Scientist: The target is a DUF4806 domain-containing protein from Allacma fusca: MEHRPNAIMDVDADDIDFELLPFNNENDLRIFAEKLASDKALRYKTVQRFESFGGRKLSLQVGAILSDLLTDELAKTFSWLGQRGNANFSQLRLQKPIYAAAKRTAKEAGVVTQIQVKEAIENWLRHARDRIEAKKKKR

The starting binder is a nanobody, numbered sequentially along its chain: QVQLAESGGGLVQPGGSLRLSCSASGGWSLLDDVGWYRQAPGKQRELVASIRMDRKGKTNYADSVKGRFTISRDNVEKRVYLEMNNLKPEDTAVYYCNAERSFIFYWGQGTQVTVSS

Here is the predicted structure of the unmutated complex.
């Protein structure tokens, strides 16, 4: 029995814990990630917030979560392991709450794996420059 | 698969004391954090107290219970306790044991605590 008690918790988009989202600099993102390690209430709220973006398929949920967390300008400075001089996204350990939320969205009947979540994050990060360029070409 | 069972709830007069117990099976050594949430009718579930399952065993409390409630753990019996003293009518709620492993949350069935004269 994982997350099945009367879950009457609502997502609070105006919660003060999330008022600085999306992050536009690496330091603030790292501070948030570090706070998750020490703050149980924040961990619970974070998973609930990430779950609220679910509904269709994993890649869309992961993309919505990440767009909520950080700007594309910040995202372009990251890669999964920090390749080619980029910041290392995996060291933030944010894939853990993302995976937990995705599992809850799938209601455990579907298969959501850690590798699928990693690949979705990696794809989203890789295309950050493309998303920035698409905005520039729009009139 | 972690399974949680609560006990120790009941009816008590204001100013009284109760001790809640939560036993965990199927993964005690893998837990990151165990705690207690409570939910009064018509209200959101709120964190009451938690204890880290690492060597340091750091505890955290909601402001409304600081100084009155104490969370503790027994690694031999694989139990977490919530000692509740100086209970007030506002403490009336269903209390849920909650365990966490890597952002996955496990819940007990809940135990009713009622504080009334």
């Amino acid at each position: 029995m994982e997350h099945r008690p009367n879950a009457i918790m609502d997502v609070d988009a105006d919660d003060i814990d999330f008022e600085l989202l999306p992050f536009n600099n690496e330091n603030d993102l790292r501070i948030f990630a570090e706070k998750l390690a020490s703050d149980k209430a924040l961990r619970y709220k974070t998973v609930q917030r990430f779950e609220s973006f679910g509904g269709r398929k994993l890649s869309l949920q992961v993309g919505a979560i990440l767009s909520d967390l950080l700007t594309d300008e910040l995202a372009k400075t990251f890669s999964w392991l920090g390749q080619r001089g980029n910041a290392n996204f995996s060291q933030l350990r944010l894939q853990k709450p993302i995976y937990a939320a995705a599992k809850r969205t799938a209601k455990e009947a579907g298969v959501v794996t850690q590798i699928q979540v990693k690949e979705a994050i990696e794809n989203w990060l890789r295309h950050a420059r493309d998303r920035i360029e698409a905005k520039k070409k729009k009139r | 698969q972690v399974q949680l069972a609560e006990s120790g709830g009941g009816l008590v007069q204001p100013g009284g004391s109760l001790r809640l117990s939560c036993s965990a099976s199927g993964g005690w050594s893998l837990l990151d954090d165990v705690g207690w949430y409570r939910q009064a009718p018509g209200k959101q579930r709120e964190l009451v107290a938690s204890i880290r399952m690492d060597r340091k065993g750091k505890t955290n409390y909601a402001d409304s219970v600081k100084g009155r409630f104490t969370i503790s753990r027994d690694n031999v019996e694989k139990r977490v306790y919530l000692e509740m003293n100086n209970l007030k009518p506002e403490d009336t709620a269903v209390y849920y044991c909650n365990a966490e492993r890597s952002f996955i949350f496990y819940w007990g069935q809940g135990t009713q605590v009622t504080v009334s004269s």

How does it sit?

Colleague: All structures and binding effects here are computed, not measured. The nanobody lies against a largely helical surface. Its Asp33 and Glu100 form salt bridges with target Lys40 and Arg43, and its Asn98 hydrogen-bonds to that lysine. In CDR3, Phe103 rests against target Leu36, Arg43, Val47, Lys96 and Pro97, while Phe105 covers target Arg43, Tyr44 and Val47.

Scientist: What does the swap S102N do in CDR3?

Colleague: The modelled interface improves, making this the baseline. Serine only grazes target Lys96, while the longer asparagine also brushes Ala100. Such light contact explains little of the gain.

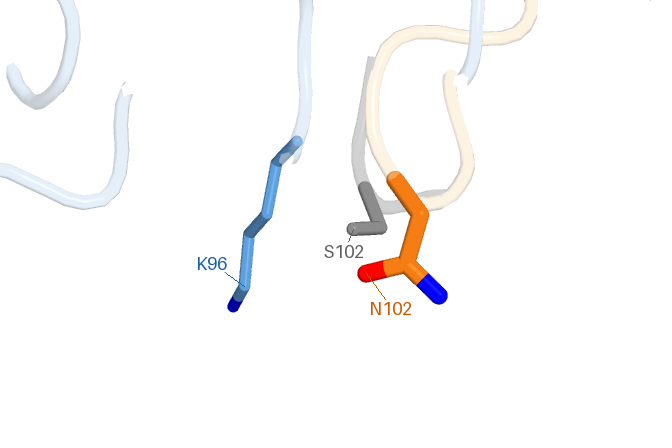
S102N near target Lys96, with the old side chain gray, the new one orange and the target blue. Dashes in these pictures mark polar contacts in a single prediction; some don't hold up in repeat predictions, and the text doesn't count them.

Scientist: And D33W in CDR1, together with F103M?

Colleague: Predicted affinity decreases sharply, and no reliable pose emerges. Tryptophan cannot make the aspartate's salt bridges, and flexible methionine lacks phenylalanine's flat packing face. Either could be responsible.

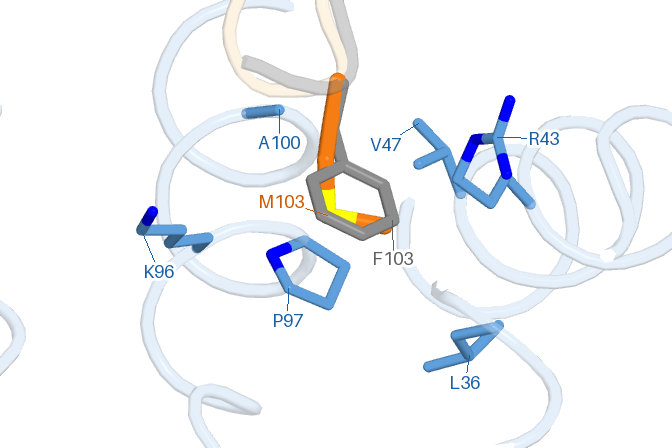
F103M laid onto the earlier pose, with target Arg43, Val47, Lys96 and Pro97.

Scientist: What about K56S in CDR2?

Colleague: It is predicted to be neutral, so the baseline stays. Neither lysine nor serine keeps steady contact with the target.

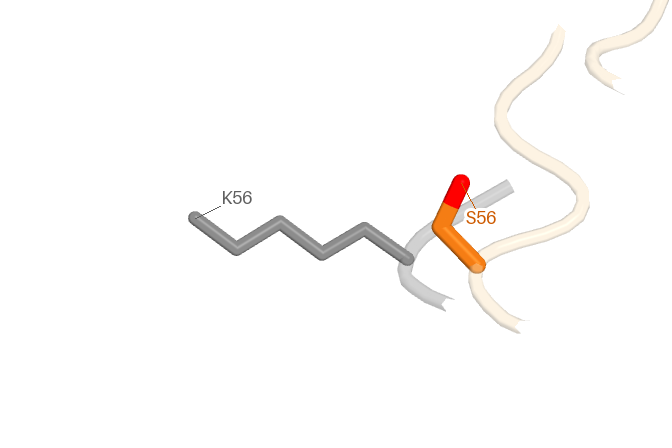
K56S, with no target residue close enough to draw.

Scientist: Suppose we combine G35E in CDR1 with R52L in CDR2.

Colleague: The modelled interaction gets much weaker. Glu35 forms a salt bridge with target Lys40, which glycine only skimmed, and Leu52 removes a positive charge near target Arg43. Both sound favorable, but binder Asp33 loses its bridge to Arg43, and binder Leu47 leaves target Lys40 and Ala41. The glutamate may crowd an existing network.

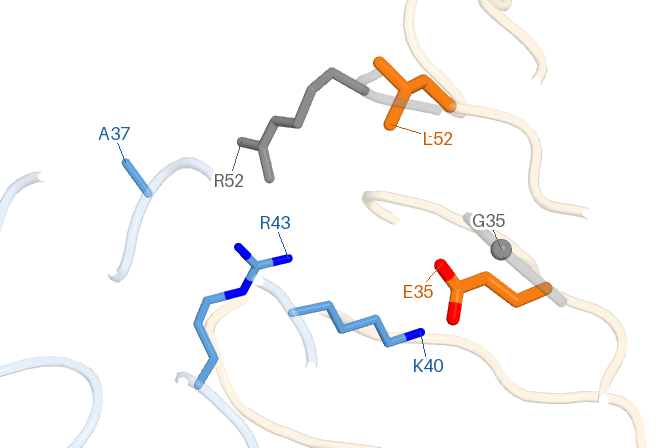
G35E and R52L, with target Ala37, Lys40 and Arg43.

Scientist: How does D33P fare alongside F105Y?

Colleague: The pair is predicted to destabilize the complex severely, leaving its arrangement uncertain. Proline removes the charge facing target Lys40 and Arg43 and constrains the backbone. Tyrosine adds a hydroxyl to the ring beside target Tyr44 and Val47. Their effects cannot be separated.

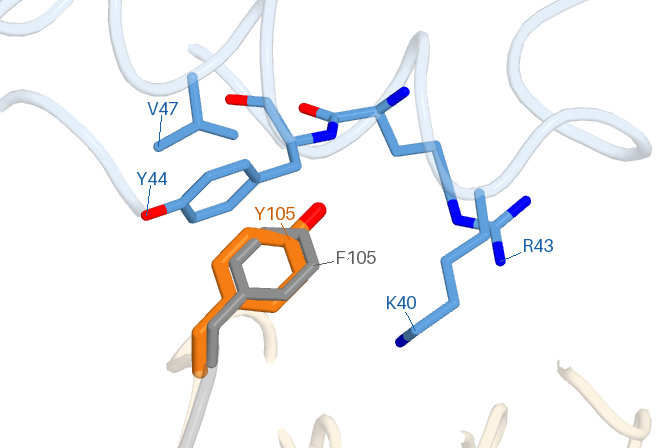
F105Y laid onto the earlier pose, with target Arg43, Tyr44 and Val47.

Scientist: What happens with E100Q and N102D, both in CDR3?

Colleague: The modelled interface deteriorates badly, with no dependable placement. Net charge is unchanged, but the acid moves from a position bridging target Lys40 and Arg43 to one that only grazed Lys96 and Ala100. That suggests the location of a charge matters.

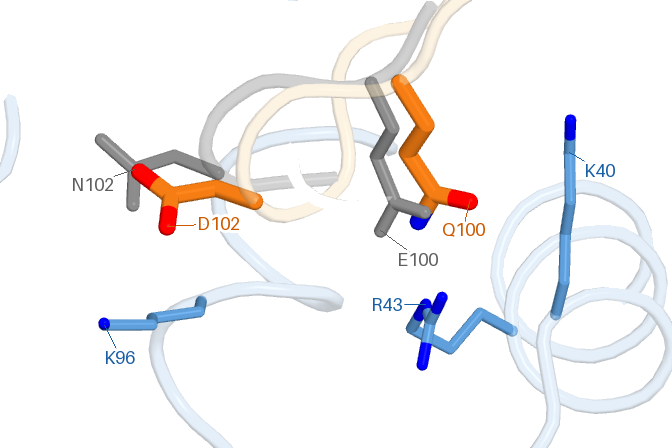
E100Q and N102D, with target Lys40, Arg43 and Lys96.

Scientist: Take S29R in CDR1, K56S again, and I104D in CDR3.

Colleague: Predicted affinity increases, and all three enter the baseline. Ile104 had only a glancing contact with target Ala100, whereas aspartate forms a salt bridge with target Lys103. That is the likeliest explanation, since positions 29 and 56 make no lasting contact, but no variant isolates it.

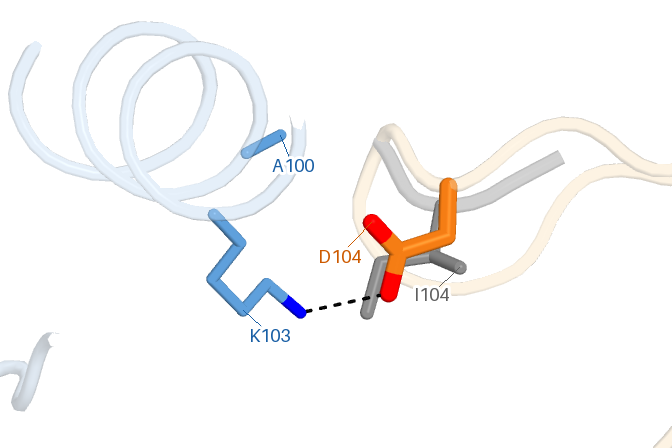
I104D, with target Ala100 and Lys103.

Scientist: Where do D33T, G35S and F103L lead?

Colleague: Together they are predicted to be strongly deleterious. The nanobody adopts a different pose. Thr33 has none of the aspartate's salt bridges and just brushes target Tyr44, while Ser35 loses glycine's light touch on target Lys40. Leu103 still meets target Arg43, Lys96 and Pro97, but not Val47.

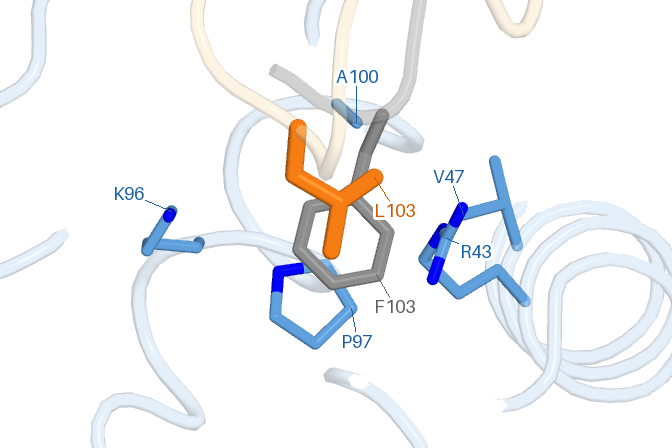
F103L, with target Arg43, Val47, Lys96 and Pro97.

Scientist: And G35R alone?

Colleague: The modelled interaction gets far weaker. The pose changes, and arginine finds no stable partner. A long positive side chain presumably suits the space beside target Lys40 poorly. Since the glutamate and serine variants also lose ground, the broader issue may be room.

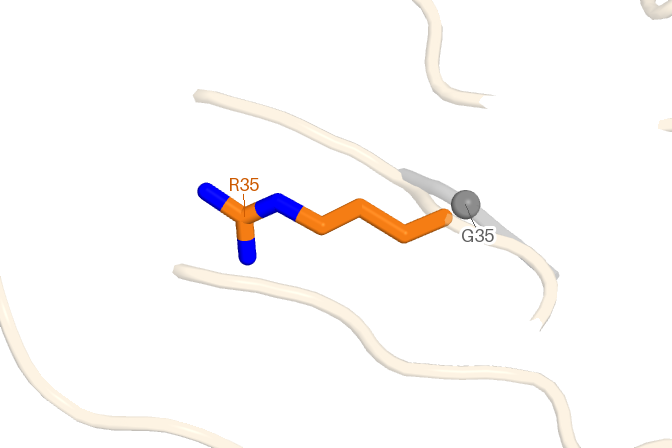
G35R, with the old binder laid onto the new pose and no target residue close enough to draw.

Scientist: What comes of N98D with F103E in CDR3?

Colleague: Predicted affinity decreases steeply. Asp98 turns a hydrogen bond with target Lys40 into a salt bridge, but binder Glu100 loses its own bridge to that lysine, and binder Asp33 loses target Arg43. Glu103 keeps target Lys96 and Pro97 but gives up the ring's packing against Arg43 and Val47. Extra acids may simply compete for partners.

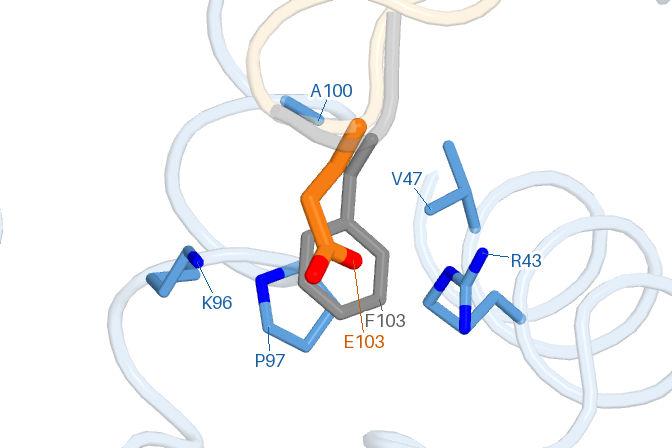
F103E, with target Arg43, Val47, Lys96 and Pro97.

Scientist: How about F103P by itself?

Colleague: It is predicted to destabilize the complex greatly, and no trustworthy pose remains. Proline probably cannot span the patch from target Val47 to Pro97 as phenylalanine does, and it may also distort the loop.

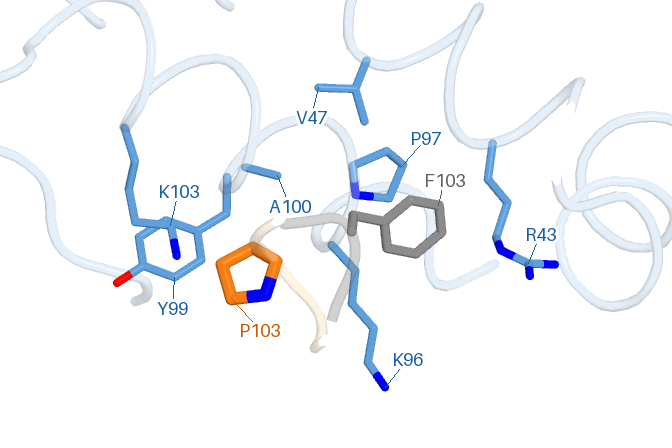
F103P laid onto the earlier pose, with target Arg43, Val47, Lys96 and Pro97.

Scientist: What if N98Q comes with D104V?

Colleague: The modelled interface deteriorates markedly. Glutamine preserves the hydrogen bond to target Lys40, but valine forfeits the salt bridge to target Lys103, and binder Leu47 slips off target Ala41. The lost bridge is a plausible cause, though glutamine's extra length could contribute.

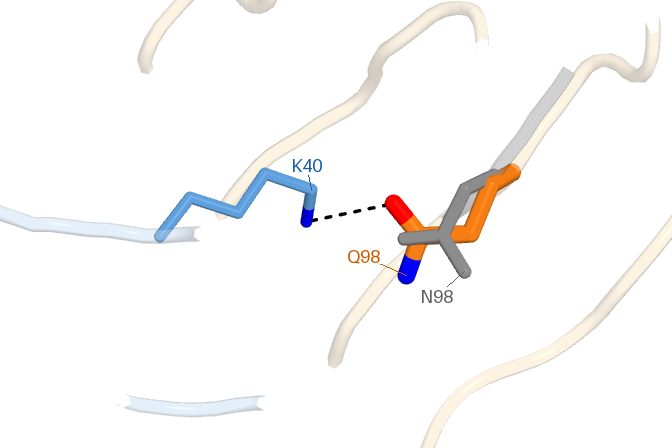
N98Q, with target Lys40.

Scientist: And the CDR1 neighbors D33E and V34M?

Colleague: They are predicted to stabilize the complex, and both join the baseline. Glu33 still lies against target Lys40 but bridges only to Arg43. Met34 skims that lysine, as valine did. The pose shifts, bringing binder Tyr37 onto target Lys40 and binder Phe103 onto target Leu36, while binder Phe105 leaves Val47. The new packing may outweigh the losses, but neither swap can take sole credit.

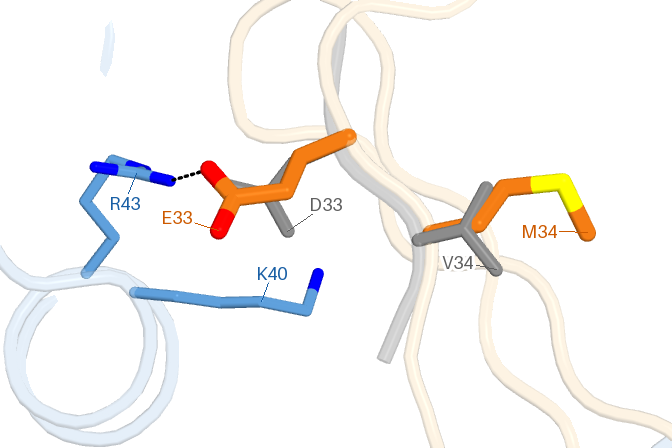
D33E and V34M, with target Lys40 and Arg43.

Scientist: What does N98Y do?

Colleague: It is predicted to be highly deleterious, with no convincing placement of the binder. Asparagine's compact amide hydrogen-bonds to target Lys40, and a bulky ring probably cannot fit that crowded spot.

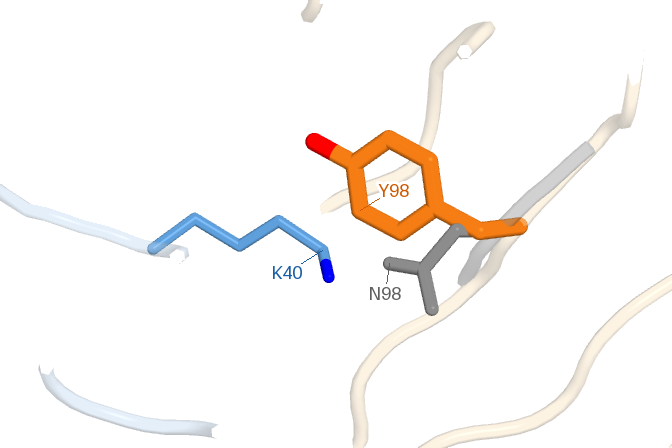
N98Y, with target Lys40.

Scientist: How do S56K and F103Y compare with the baseline?

Colleague: Predicted affinity is about the same, so neither is kept. Position 56 remains out of contact. Tyr103 retains the ring's packing on target Arg43, Val47, Lys96 and Pro97, though it loses Leu36, and binder Tyr37 and Ser50 leave target Lys40. Set beside the nonaromatic variants, this suggests that the ring is what matters at 103.

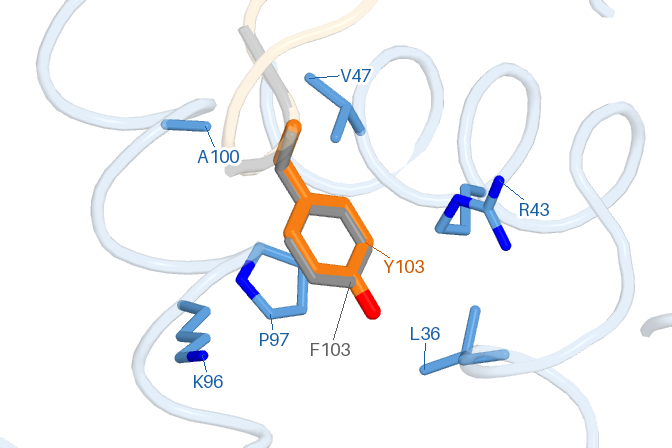
F103Y, with target Leu36, Arg43, Val47, Lys96 and Pro97.

Scientist: What about E33Y, D104Y and F105Q?

Colleague: The modelled interaction gets weaker, and the baseline stands. In a shifted pose, Tyr33 lies against target Lys40 and Arg43 and hydrogen-bonds to the backbone of Ser38. Gln105 keeps target Tyr44 and trades packing on Arg43 for a hydrogen bond to Lys40. Tyr104 merely brushes target Ala100. The salt bridges from positions 33 and 104 are both gone, and the new contacts apparently do not compensate.

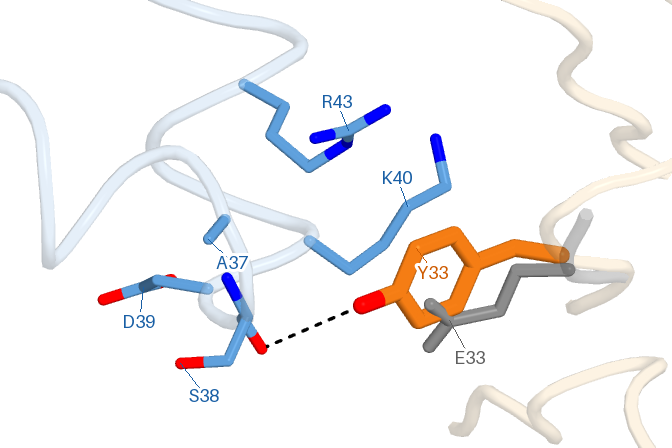
E33Y, with target Ser38, Lys40 and Arg43.

Scientist: Which design comes out best overall?

Colleague: The one carrying S29R, D33E, V34M, K56S, S102N and I104D. Its interface is modelled with confidence, and its predicted binding is far stronger than at the start: QVQLAESGGGLVQPGGSLRLSCSASGGWRLLDEMGWYRQAPGKQRELVASIRMDRSGKTNYADSVKGRFTISRDNVEKRVYLEMNNLKPEDTAVYYCNAERNFDFYWGQGTQVTVSS

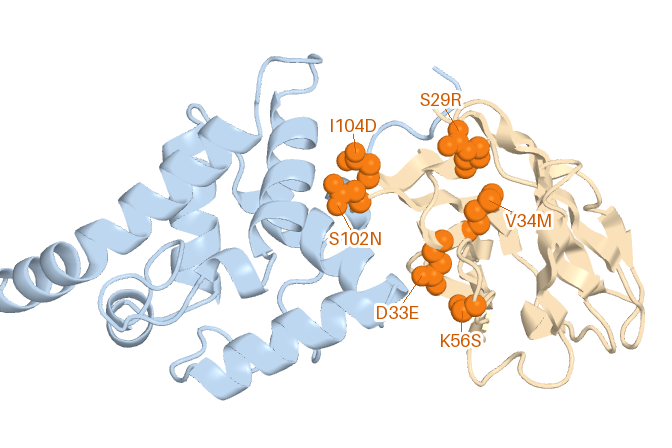
The final complex, with the target pale blue, the binder pale orange and the changed side chains as orange spheres.

Scientist: So what does this target want from a binder?

Colleague: The predictions favor well-placed acids around an aromatic anchor. Binder positions 33 and 100 offer acids to target Lys40 and Arg43, and Asp104 pairs with target Lys103, although these were only ever changed alongside other swaps. Position 103 suits phenylalanine or tyrosine, spanning target Arg43, Val47, Lys96 and Pro97. Binder Phe105 and Trp107 cover target Tyr44, while framework Tyr37 and Leu47 rest against target Lys40.

Near that lysine, the predictions favor glycine at binder position 35 and asparagine at 98, whereas distant position 56 takes either lysine or serine. They argue against bulk or extra acids around target Lys40, against removing the established acids, and against losing the ring at binder position 103.